User: An arginine flanked by leucines marks this site on a DUF951 domain-containing protein from Bacillota, and the binder is a nanobody.

Target sequence: MRAYQKGTVIQMKKPHACGKKEWLILRTGPEIHLRCLGCGQEQWMRRSEFDKRLRRIREEDGRFVSAHAEERSTPLD

Starting nanobody: QWQLVESGGGLVQAGGSLRLSCTASGFTGIILVMGWYRQTAGNEREWVAFITRGGNPYYADSVKGRFTISRDNAKNTVYLQMNSLKPEDTAVYYCATLDSSSSSGFSWGQGTPVTVSS

Predicted complex (target, then binder):
């Protein structure tokens, strides 16, 4: 999985109730603290749950790239 | 120690423009994100815009095309150019920063009032 940190913009697999999928990471650790970029609502979730819901990470050049490229290429396939 | 100094708020007619600025000082790390929130009486703070260290801007749908955020990393200053202002833009605007060294979320300025009259 690609690394993410505080200040990273990410895209979730499912939209928030406001219809947007993009979030800002406010804090990392055992739990991930997030703010929706559509409505500004904050959420906390366990890192394991966040990793399952995470689809893409925004690079500094503005492109979203898949968060799970290395997971799809793992030996378990 | 942490200081966020906001300026540029005021009273403006609908259709007018204002430019907000916010300078951060006293930070010991890197300021990862700078941005703006706004709040009306009786409501929670609403996200308006933010800009990453790399210069990537993001906007709430309600302000896209009218507001432009920018930052000067050398001065630790964020700007919000607000054009085509509407009465619903009336709020107290708060500067917000997310730095690399803090264990907390955003640090907040004191707020600068913006009133848009019809």
């Amino acid at each position: 999985m690609r690394a993410y940190q505080k200040g990273t913009v990410i895209q979730m697999k499912k939209p928030h109730a406001c219809g947007k999928k993009e979030w800002l990471i406010l804090r990392t650790g055992p739990e991930i603290h997030l703010r929706c970029l559509g409505c500004g609502q904050e959420q906390w979730m366990r890192r394991s749950e966040f990793d399952k819901r995470l689809r893409r990470i925004r690079e500094e050049d503005g492109r979203f790239v898949s968060a799970h490229a290395e997971e799809r290429s793992t030996p378990l396939d | 120690q942490w200081q966020l100094v906001e300026s540029g708020g005021g009273l403006v007619q609908a259709g007018g423009s204002l430019r907000l600025s916010c300078t951060a000082s006293g930070f010991t790390g890197i300021i990862l994100v700078m941005g703006w929130y706004r709040q009306t009486a009786g409501n929670e703070r609403e996200w308006v815009a933010f800009i990453t260290r790399g210069g990537n801007p993001y906007y709430a749908d309600s302000v896209k095309g009218r507001f432009t955020i920018s930052r000067d990393n050398a001065k630790n200053t964020v700007y919000l150019q607000m054009n085509s202002l509407k009465p619903e833009d009336t709020a107290v605007y708060y500067c917000a920063t997310l730095d690399s060294s803090s264990s907390s979320g955003f640090s907040w300025g004191q707020g600068t009032p913006v009133t848009v009259s019809s």

How do they meet?

Expert: Every structure and outcome here is computed, and none comes from experiment. Numbering runs sequentially along each chain, not by an antibody scheme.

That arginine, target Arg35, hydrogen-bonds to binder Tyr37. Binder Val33, Trp47, Phe50, Tyr58, Leu98 and Phe106 cover a hydrophobic patch formed by target Val9, Leu24, Leu26 and Leu37. The binder's CDR3 loop makes backbone hydrogen bonds with target Lys6 and Arg27.

User: What does the swap Phe106Pro do in CDR3?

Expert: Phe106 rests against target Leu26 and Arg35. The candidate ranks about the same, so the starting design remains the current lead. Proline makes no lasting contact, which suggests the ring is dispensable.

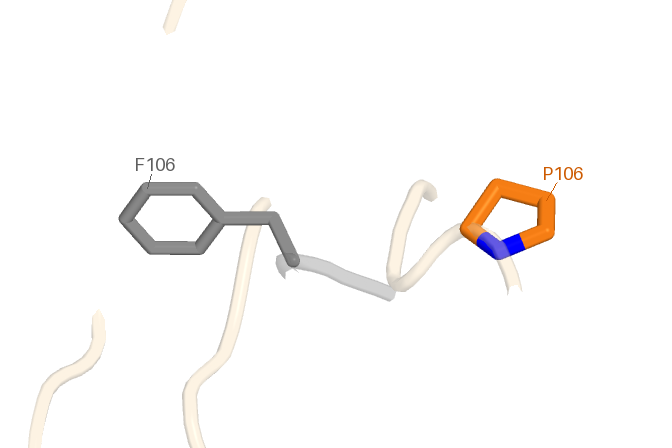
Phe106Pro, with the old binder laid onto the new pose, the old side chain gray and the new orange; target residues, blue in close-ups, are too distant to appear. The close-ups each come from a single predicted structure, whose polar contacts are dashed; the discussion ignores those that don't recur across predictions.

User: And Asn56Tyr with Tyr58Asn, in CDR2?

Expert: Asn56 grazes target Glu60 and Gly62, while Tyr58 lies against target Val9 and Leu37 and hydrogen-bonds to target Arg58. Computed binding holds level, and neither swap is kept. Tyr56 meets target Arg58, Asp61 and Gly62, whereas Asn58 retains only the hydrogen bond, so a gain may offset a loss.

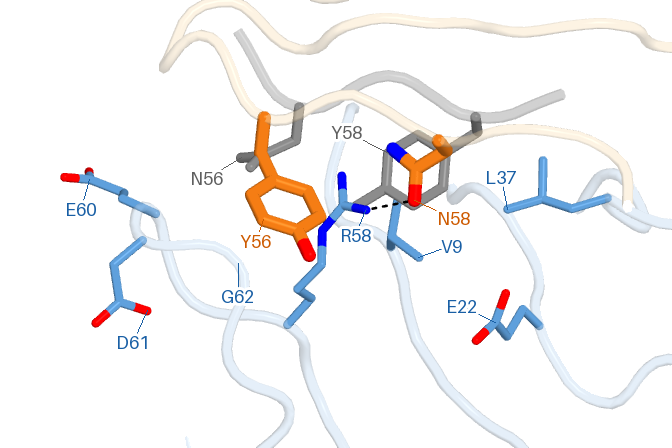
Asn56Tyr and Tyr58Asn, with target Val9, Leu37, Arg58, Asp61 and Gly62.

User: What about Ser103Asp?

Expert: Ser103 has a backbone hydrogen bond with target Arg27. The ranking hardly moves, and serine stays. Aspartate only brushes target Lys6 and Arg27, forming no salt bridge, and the lost bond seems to matter little.

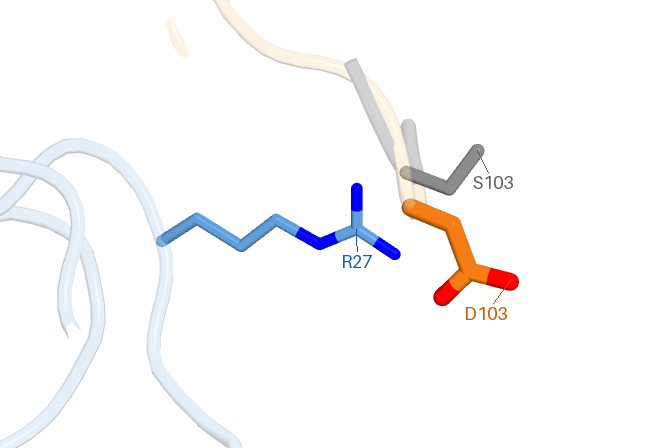
Ser103Asp beside target Arg27.

User: How do Phe50Asp and Leu98Ile fare together?

Expert: Phe50 in CDR2 covers target Leu24 and Leu37, and Leu98 in CDR3 contacts target Lys6 and Leu26. The pair is predicted to strengthen binding and becomes the current lead. Asp50 forms a salt bridge with target Arg35, Ile98 keeps leucine's partners, and binder Asp61 gains a backbone-to-backbone hydrogen bond with target Gly38. Pairing the arginine's charge amid nonpolar neighbours plausibly helps, though this candidate cannot separate the two swaps.

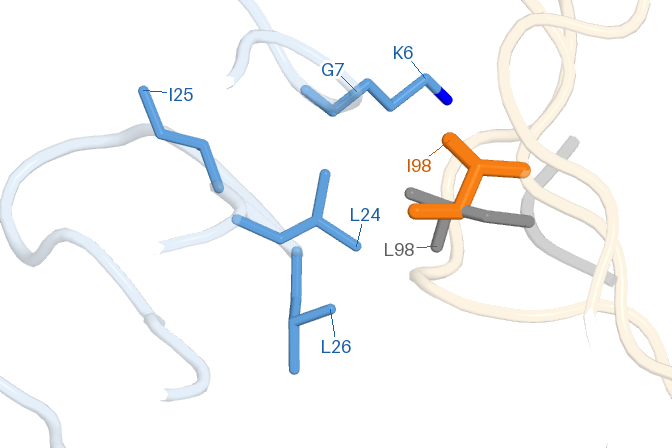
Leu98Ile among target Lys6, Gly7, Leu24, Ile25 and Leu26.

User: What happens with Tyr58His?

Expert: Tyr58 still touches target Val9 and Leu37 and bonds to target Arg58. Computed binding goes down, so tyrosine stays. The candidate has no reliable placement on the target, leaving poorer coverage by the smaller ring as only a guess.

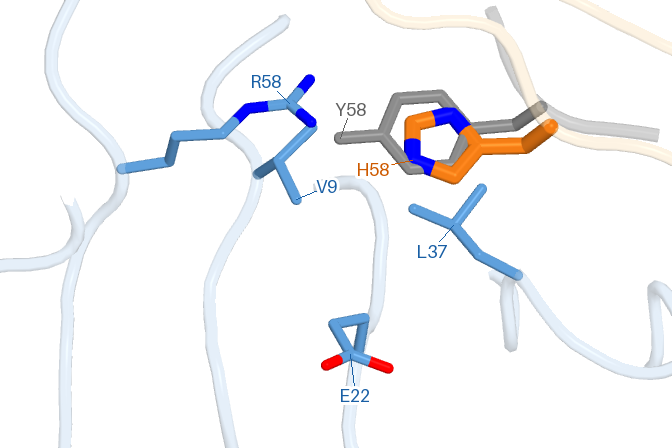
Tyr58His with target Val9, Glu22, Leu37 and Arg58.

User: And Tyr58Gln plus Asp99Trp?

Expert: Tyr58 has those same partners, and Asp99 in CDR3 makes a backbone hydrogen bond with target Lys6. This candidate ranks far worse and is dropped. Its binding geometry is uncertain, so contacts cannot show whether removing one ring or adding another is responsible.

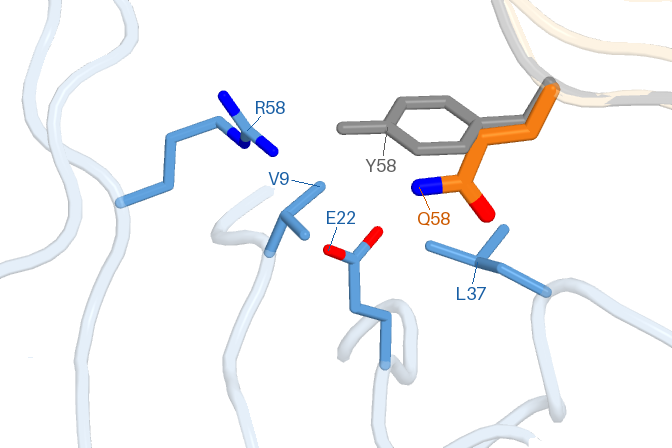
Tyr58Gln laid onto the earlier design's pose, near target Val9, Leu37 and Arg58.

User: What of Val33Thr with Ser103Trp?

Expert: Val33 in CDR1 sits against target Gly7 and Leu24, while Ser103 now just skims target Lys6 and Arg27. Predicted binding falls sharply, and the current lead stands. No dependable arrangement emerges. A hydroxyl on a nonpolar surface could be costly, as could tryptophan's bulk in the loop.

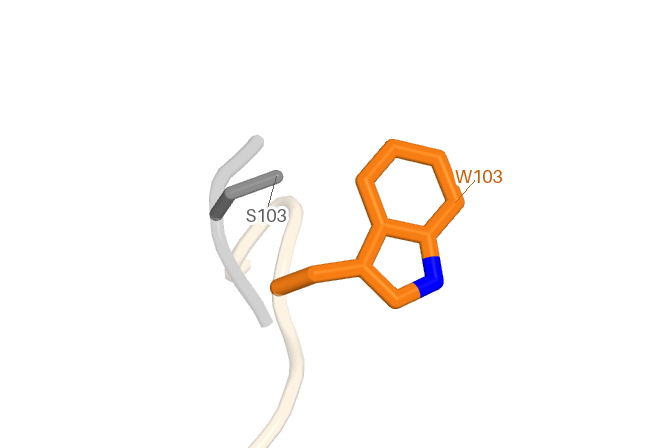
Ser103Trp laid onto the earlier design's pose, with no target residue near enough to draw.

User: How does Asn56Phe do?

Expert: Asn56 currently leans on target Arg58. The candidate is a better predicted binder and becomes the current lead. Phe56 lies against target Asp61 and Gly62, probably because a flat ring suits the backbone that glycine leaves exposed. Tyrosine reaches the same spot in the earlier pair, where Tyr58Asn may mask the benefit.

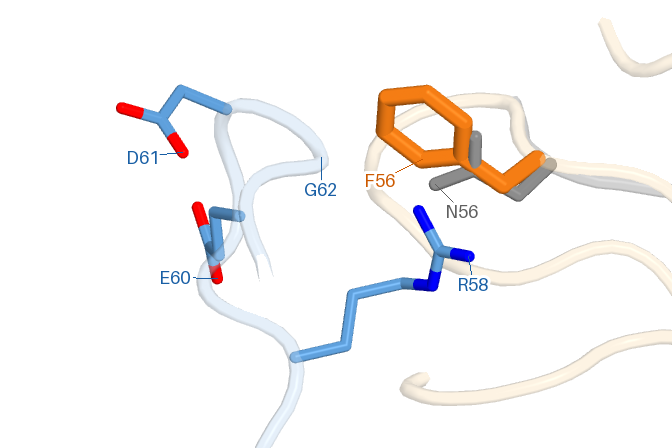
Asn56Phe with target Arg58, Glu60, Asp61 and Gly62.

User: And Val33Ile with Asp99Gln?

Expert: Val33 contacts target Gly7 and Leu24, and Asp99 has its backbone bond with target Lys6. The pair ranks worse and is discarded. Both new residues keep those partners, so the contacts don't explain the decline, although isoleucine might crowd a snug spot.

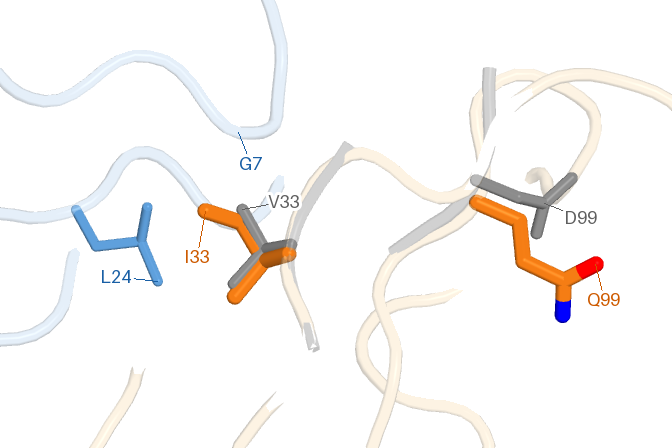
Val33Ile and Asp99Gln, with target Gly7 and Leu24.

User: What do Leu32Ser and Asp99Asn do?

Expert: Both old residues engage target Lys6, Leu32 by packing from CDR1 and Asp99 by a backbone bond. These swaps are predicted to weaken binding greatly, and neither is kept. The complex cannot be modelled with confidence. Serine may be too small to cover the lysine's hydrocarbon stem, but either swap could be at fault.

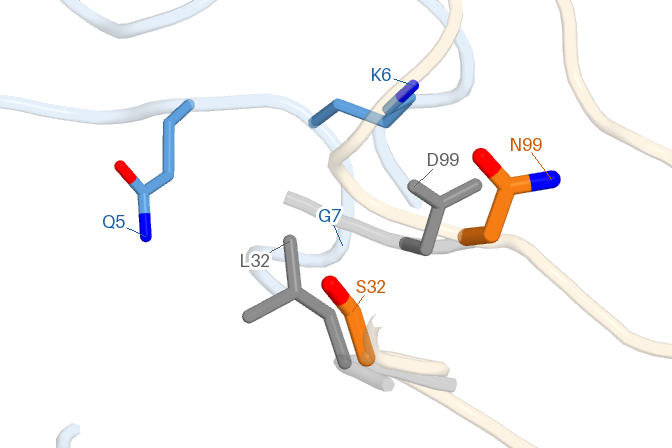
Leu32Ser and Asp99Asn, with target Gln5, Lys6 and Gly7.

User: How about Asp99Glu with Phe106Leu?

Expert: Asp99 bonds to target Lys6, and Phe106 now rests on target Leu26 alone. Computed binding goes up, and both swaps join the current lead. Glu99 preserves the backbone bond, Leu106 scarcely reaches Leu26, and binder Ile98 gains contact with target Gly7 and Leu24. CDR3 may settle differently, though neither swap can take sole credit.

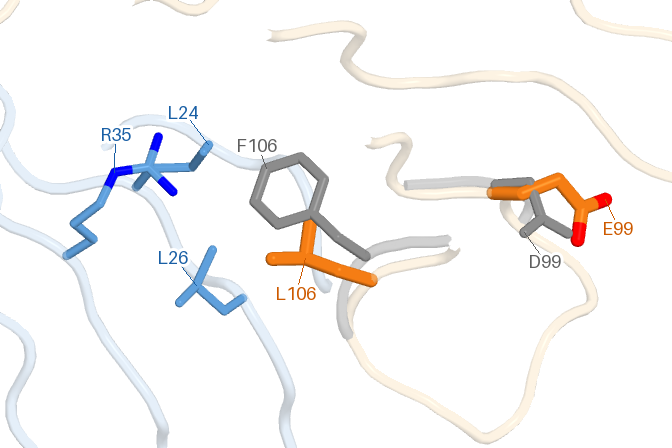
Phe106Leu and Asp99Glu, with target Leu24, Leu26 and Arg35.

User: What does Glu99Gln do?

Expert: Glu99 holds that backbone bond with target Lys6. Predicted binding is essentially unchanged, so glutamate stays. Gln99 keeps the bond, binder Ser100 adds another to Lys6, and binder Tyr37 packs against target Arg35. Charge at position 99 appears unimportant, which points toward Val33Ile as the liability in its earlier pairing with Asp99Gln.

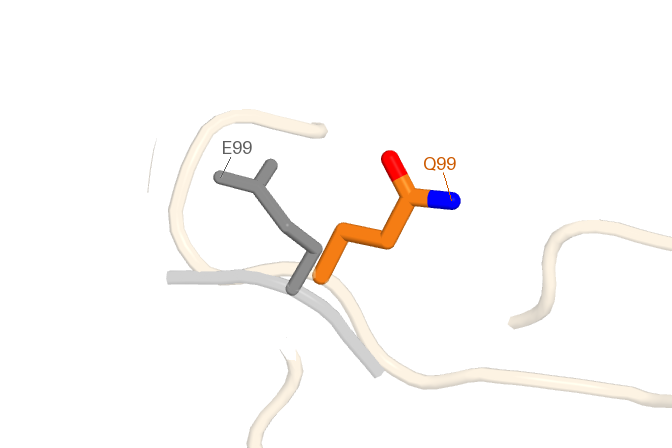
Glu99Gln, with no target residue close enough to show.

User: And Tyr58His together with Ser100Arg?

Expert: Tyr58 touches target Val9 and Leu37 and bonds to target Arg58, while Ser100 in CDR3 grazes target Lys6. The candidate ranks better and takes over as the current lead. His58 keeps the Leu37 contact and the hydrogen bond but loses Val9, Arg100 only grazes Lys6, and binder Ile98 loses target Gly7 and Leu24.

These contacts don't account for the gain. Since Tyr58His alone ranks worse in an earlier design, the difference may lie in Arg100 or in the swaps adopted in between.

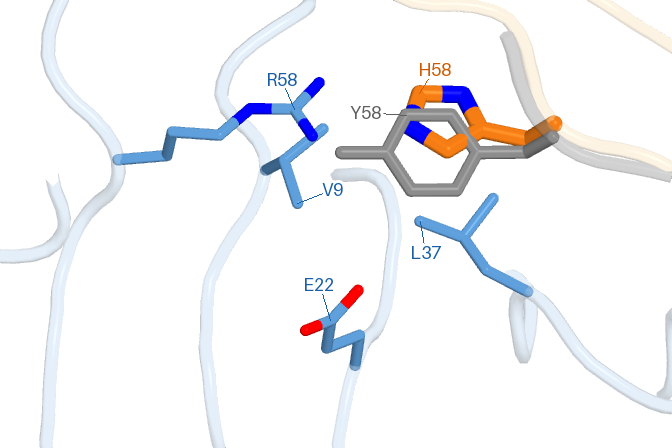
Tyr58His beside target Val9, Glu22, Leu37 and Arg58.

User: What about Ser104Lys?

Expert: Ser104 in CDR3 has only glancing contact with target Lys6. The candidate ranks level with the current lead and is not adopted. Lys104 merely skirts target Lys6 and Arg27, perhaps too loosely for the like charges to matter.

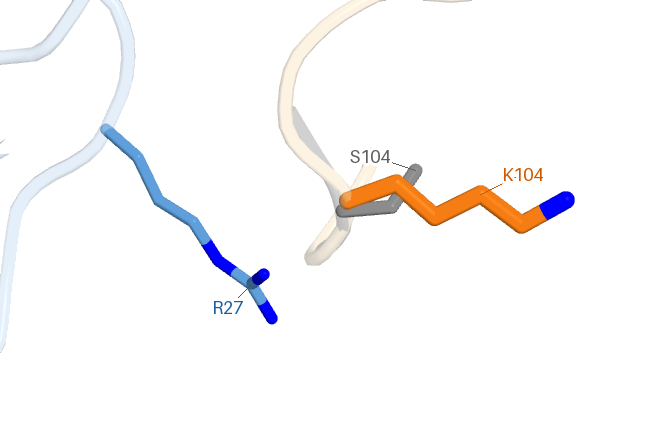
Ser104Lys near target Arg27.

User: How does Ile98Gln fare?

Expert: Ile98 presses against target Lys6 and Leu26. Computed binding drops steeply, so isoleucine stays. There is no trustworthy pose to inspect, but this lone swap suggests that a polar amide cannot replace hydrocarbon beside the leucine and the lysine's stem.

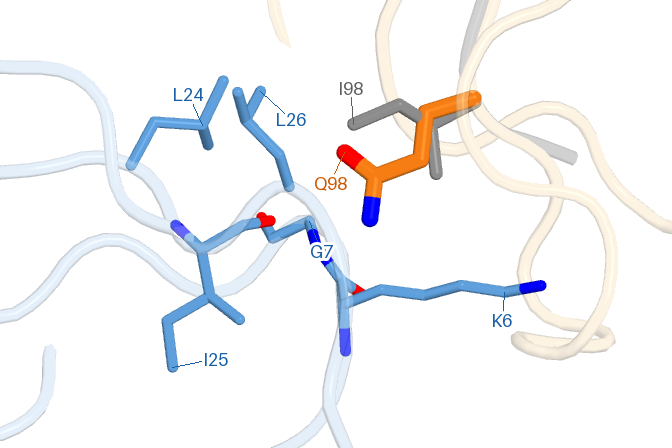
Ile98Gln laid onto the earlier design's pose, among target Lys6, Gly7, Leu24 and Leu26.

User: And Val33Leu with Phe56Glu?

Expert: Val33 meets target Gly7 and Leu24, and Phe56 covers target Arg58, Asp61 and Gly62. The result is a far poorer predicted binder, which is set aside. Its placement is unresolved. Glutamate could be repelled by target Glu60 and Asp61, and leucine may not fit valine's space.

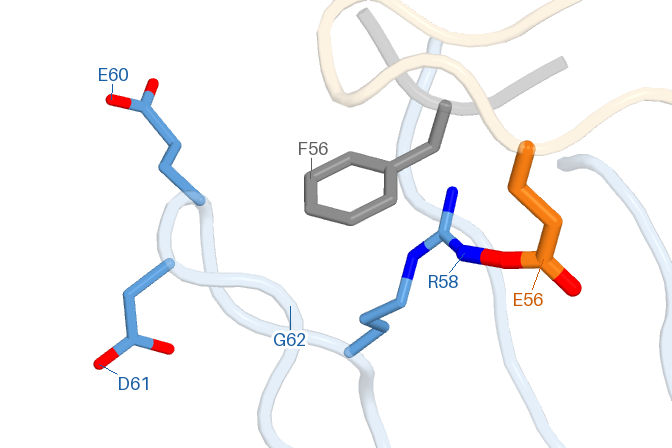
Phe56Glu with target Arg58, Glu60, Asp61 and Gly62.

User: What happens with Asp50Phe and His58Tyr, both starting residues?

Expert: Asp50 forms the salt bridge with target Arg35, and His58 contacts target Leu37 and Arg58. The candidate ranks far worse, leaving the current lead in place. Phe50 lies against target Leu24 and Arg35, and Tyr58 regains target Val9. The added packing apparently cannot replace the charge pair, though the two effects are not separated.

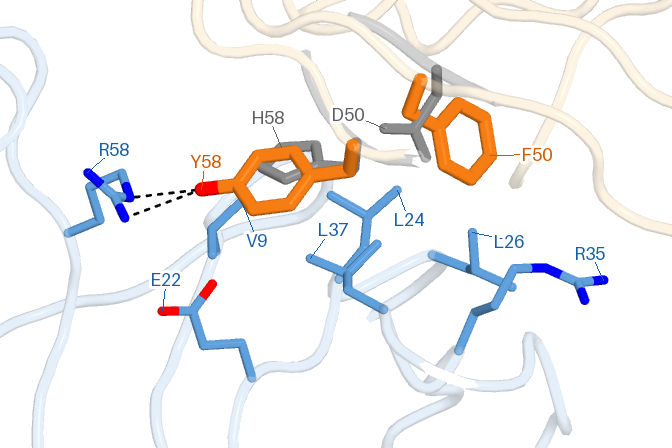
His58Tyr and Asp50Phe, with target Val9, Leu24, Arg35, Leu37 and Arg58.

User: And Asp50Ser with Ser103Val?

Expert: Asp50 pairs with target Arg35, while Ser103 lightly brushes target Lys6 and Arg27. The swaps are predicted to weaken binding substantially and are not kept. Ser50 hydrogen-bonds to Arg35, and Val103 remains just as peripheral as serine. The likelier cause is that a neutral hydroxyl substitutes poorly for a carboxylate.

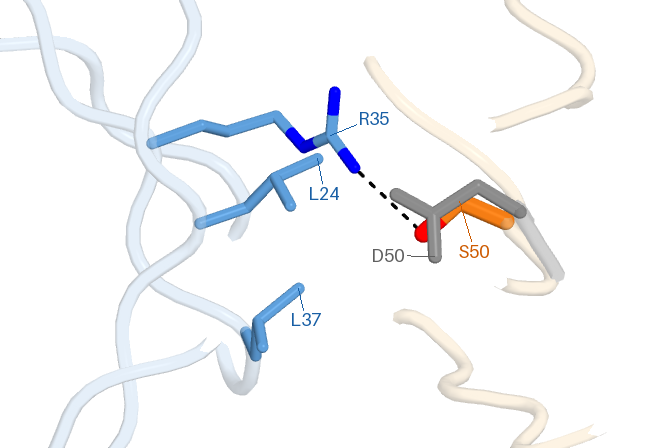
Asp50Ser with target Leu24, Arg35 and Leu37.

User: What of Arg53Tyr with Gly105Asn?

Expert: Arg53 in CDR2 now hardly reaches target Glu60, and Gly105 in CDR3 skims target Leu26 and Arg27. Computed binding goes far down, and the candidate is dropped. It has no well-defined pose, and such faint contacts don't explain the loss. Arginine's attraction to the acidic target loop or glycine's backbone freedom might matter.

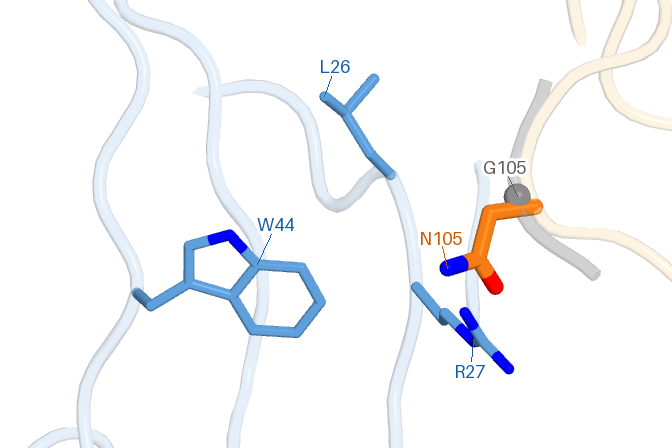
Gly105Asn laid onto the earlier design's pose, near target Leu26, Arg27 and Trp44.

User: Which design comes out best overall?

Expert: The current lead, carrying Phe50Asp, Asn56Phe, Tyr58His, Leu98Ile, Asp99Glu, Ser100Arg and Phe106Leu. It ranks far better than the start, and its interface is confidently predicted.

Final sequence: QWQLVESGGGLVQAGGSLRLSCTASGFTGIILVMGWYRQTAGNEREWVADITRGGFPHYADSVKGRFTISRDNAKNTVYLQMNSLKPEDTAVYYCATIERSSSSGLSWGQGTPVTVSS

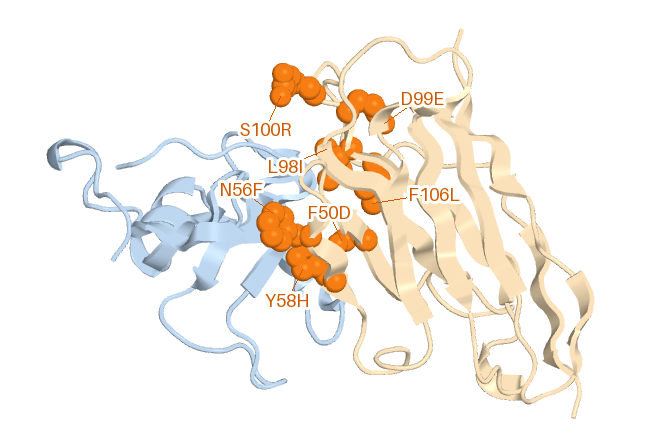
The whole final complex, with the target pale blue, the binder pale orange and side chains that differ from the start as orange spheres.

User: So what does this target want from a binder?

Expert: The predictions favor a charge pair surrounded by nonpolar packing. Binder Asp50 supplies the carboxylate for target Arg35, supported by a hydrogen bond from framework Tyr37 and packing from framework Trp47. Hydrophobic binder residues Leu32, Val33 and Ile98 cover target Lys6, Gly7, Leu24 and Leu26, and an aromatic ring at binder position 56 suits the target surface around Gly62.

Binder position 58 appears to suit a ring that both touches target Leu37 and hydrogen-bonds to target Arg58, with the choice of histidine or tyrosine depending on context. CDR3 holds target Lys6 through backbone bonds at positions 99 and 102, and glutamate and glutamine serve equally at 99. Binder positions 103, 104 and 106 each tolerate the single swap tried there.

The predictions argue most directly against a polar residue such as glutamine at 98. On the less certain evidence of paired swaps, they also disfavor removing the charge of Asp50, replacing Val33 even with a similar residue, shrinking Leu32, putting an acid at 56, or changing Arg53 and Gly105 together.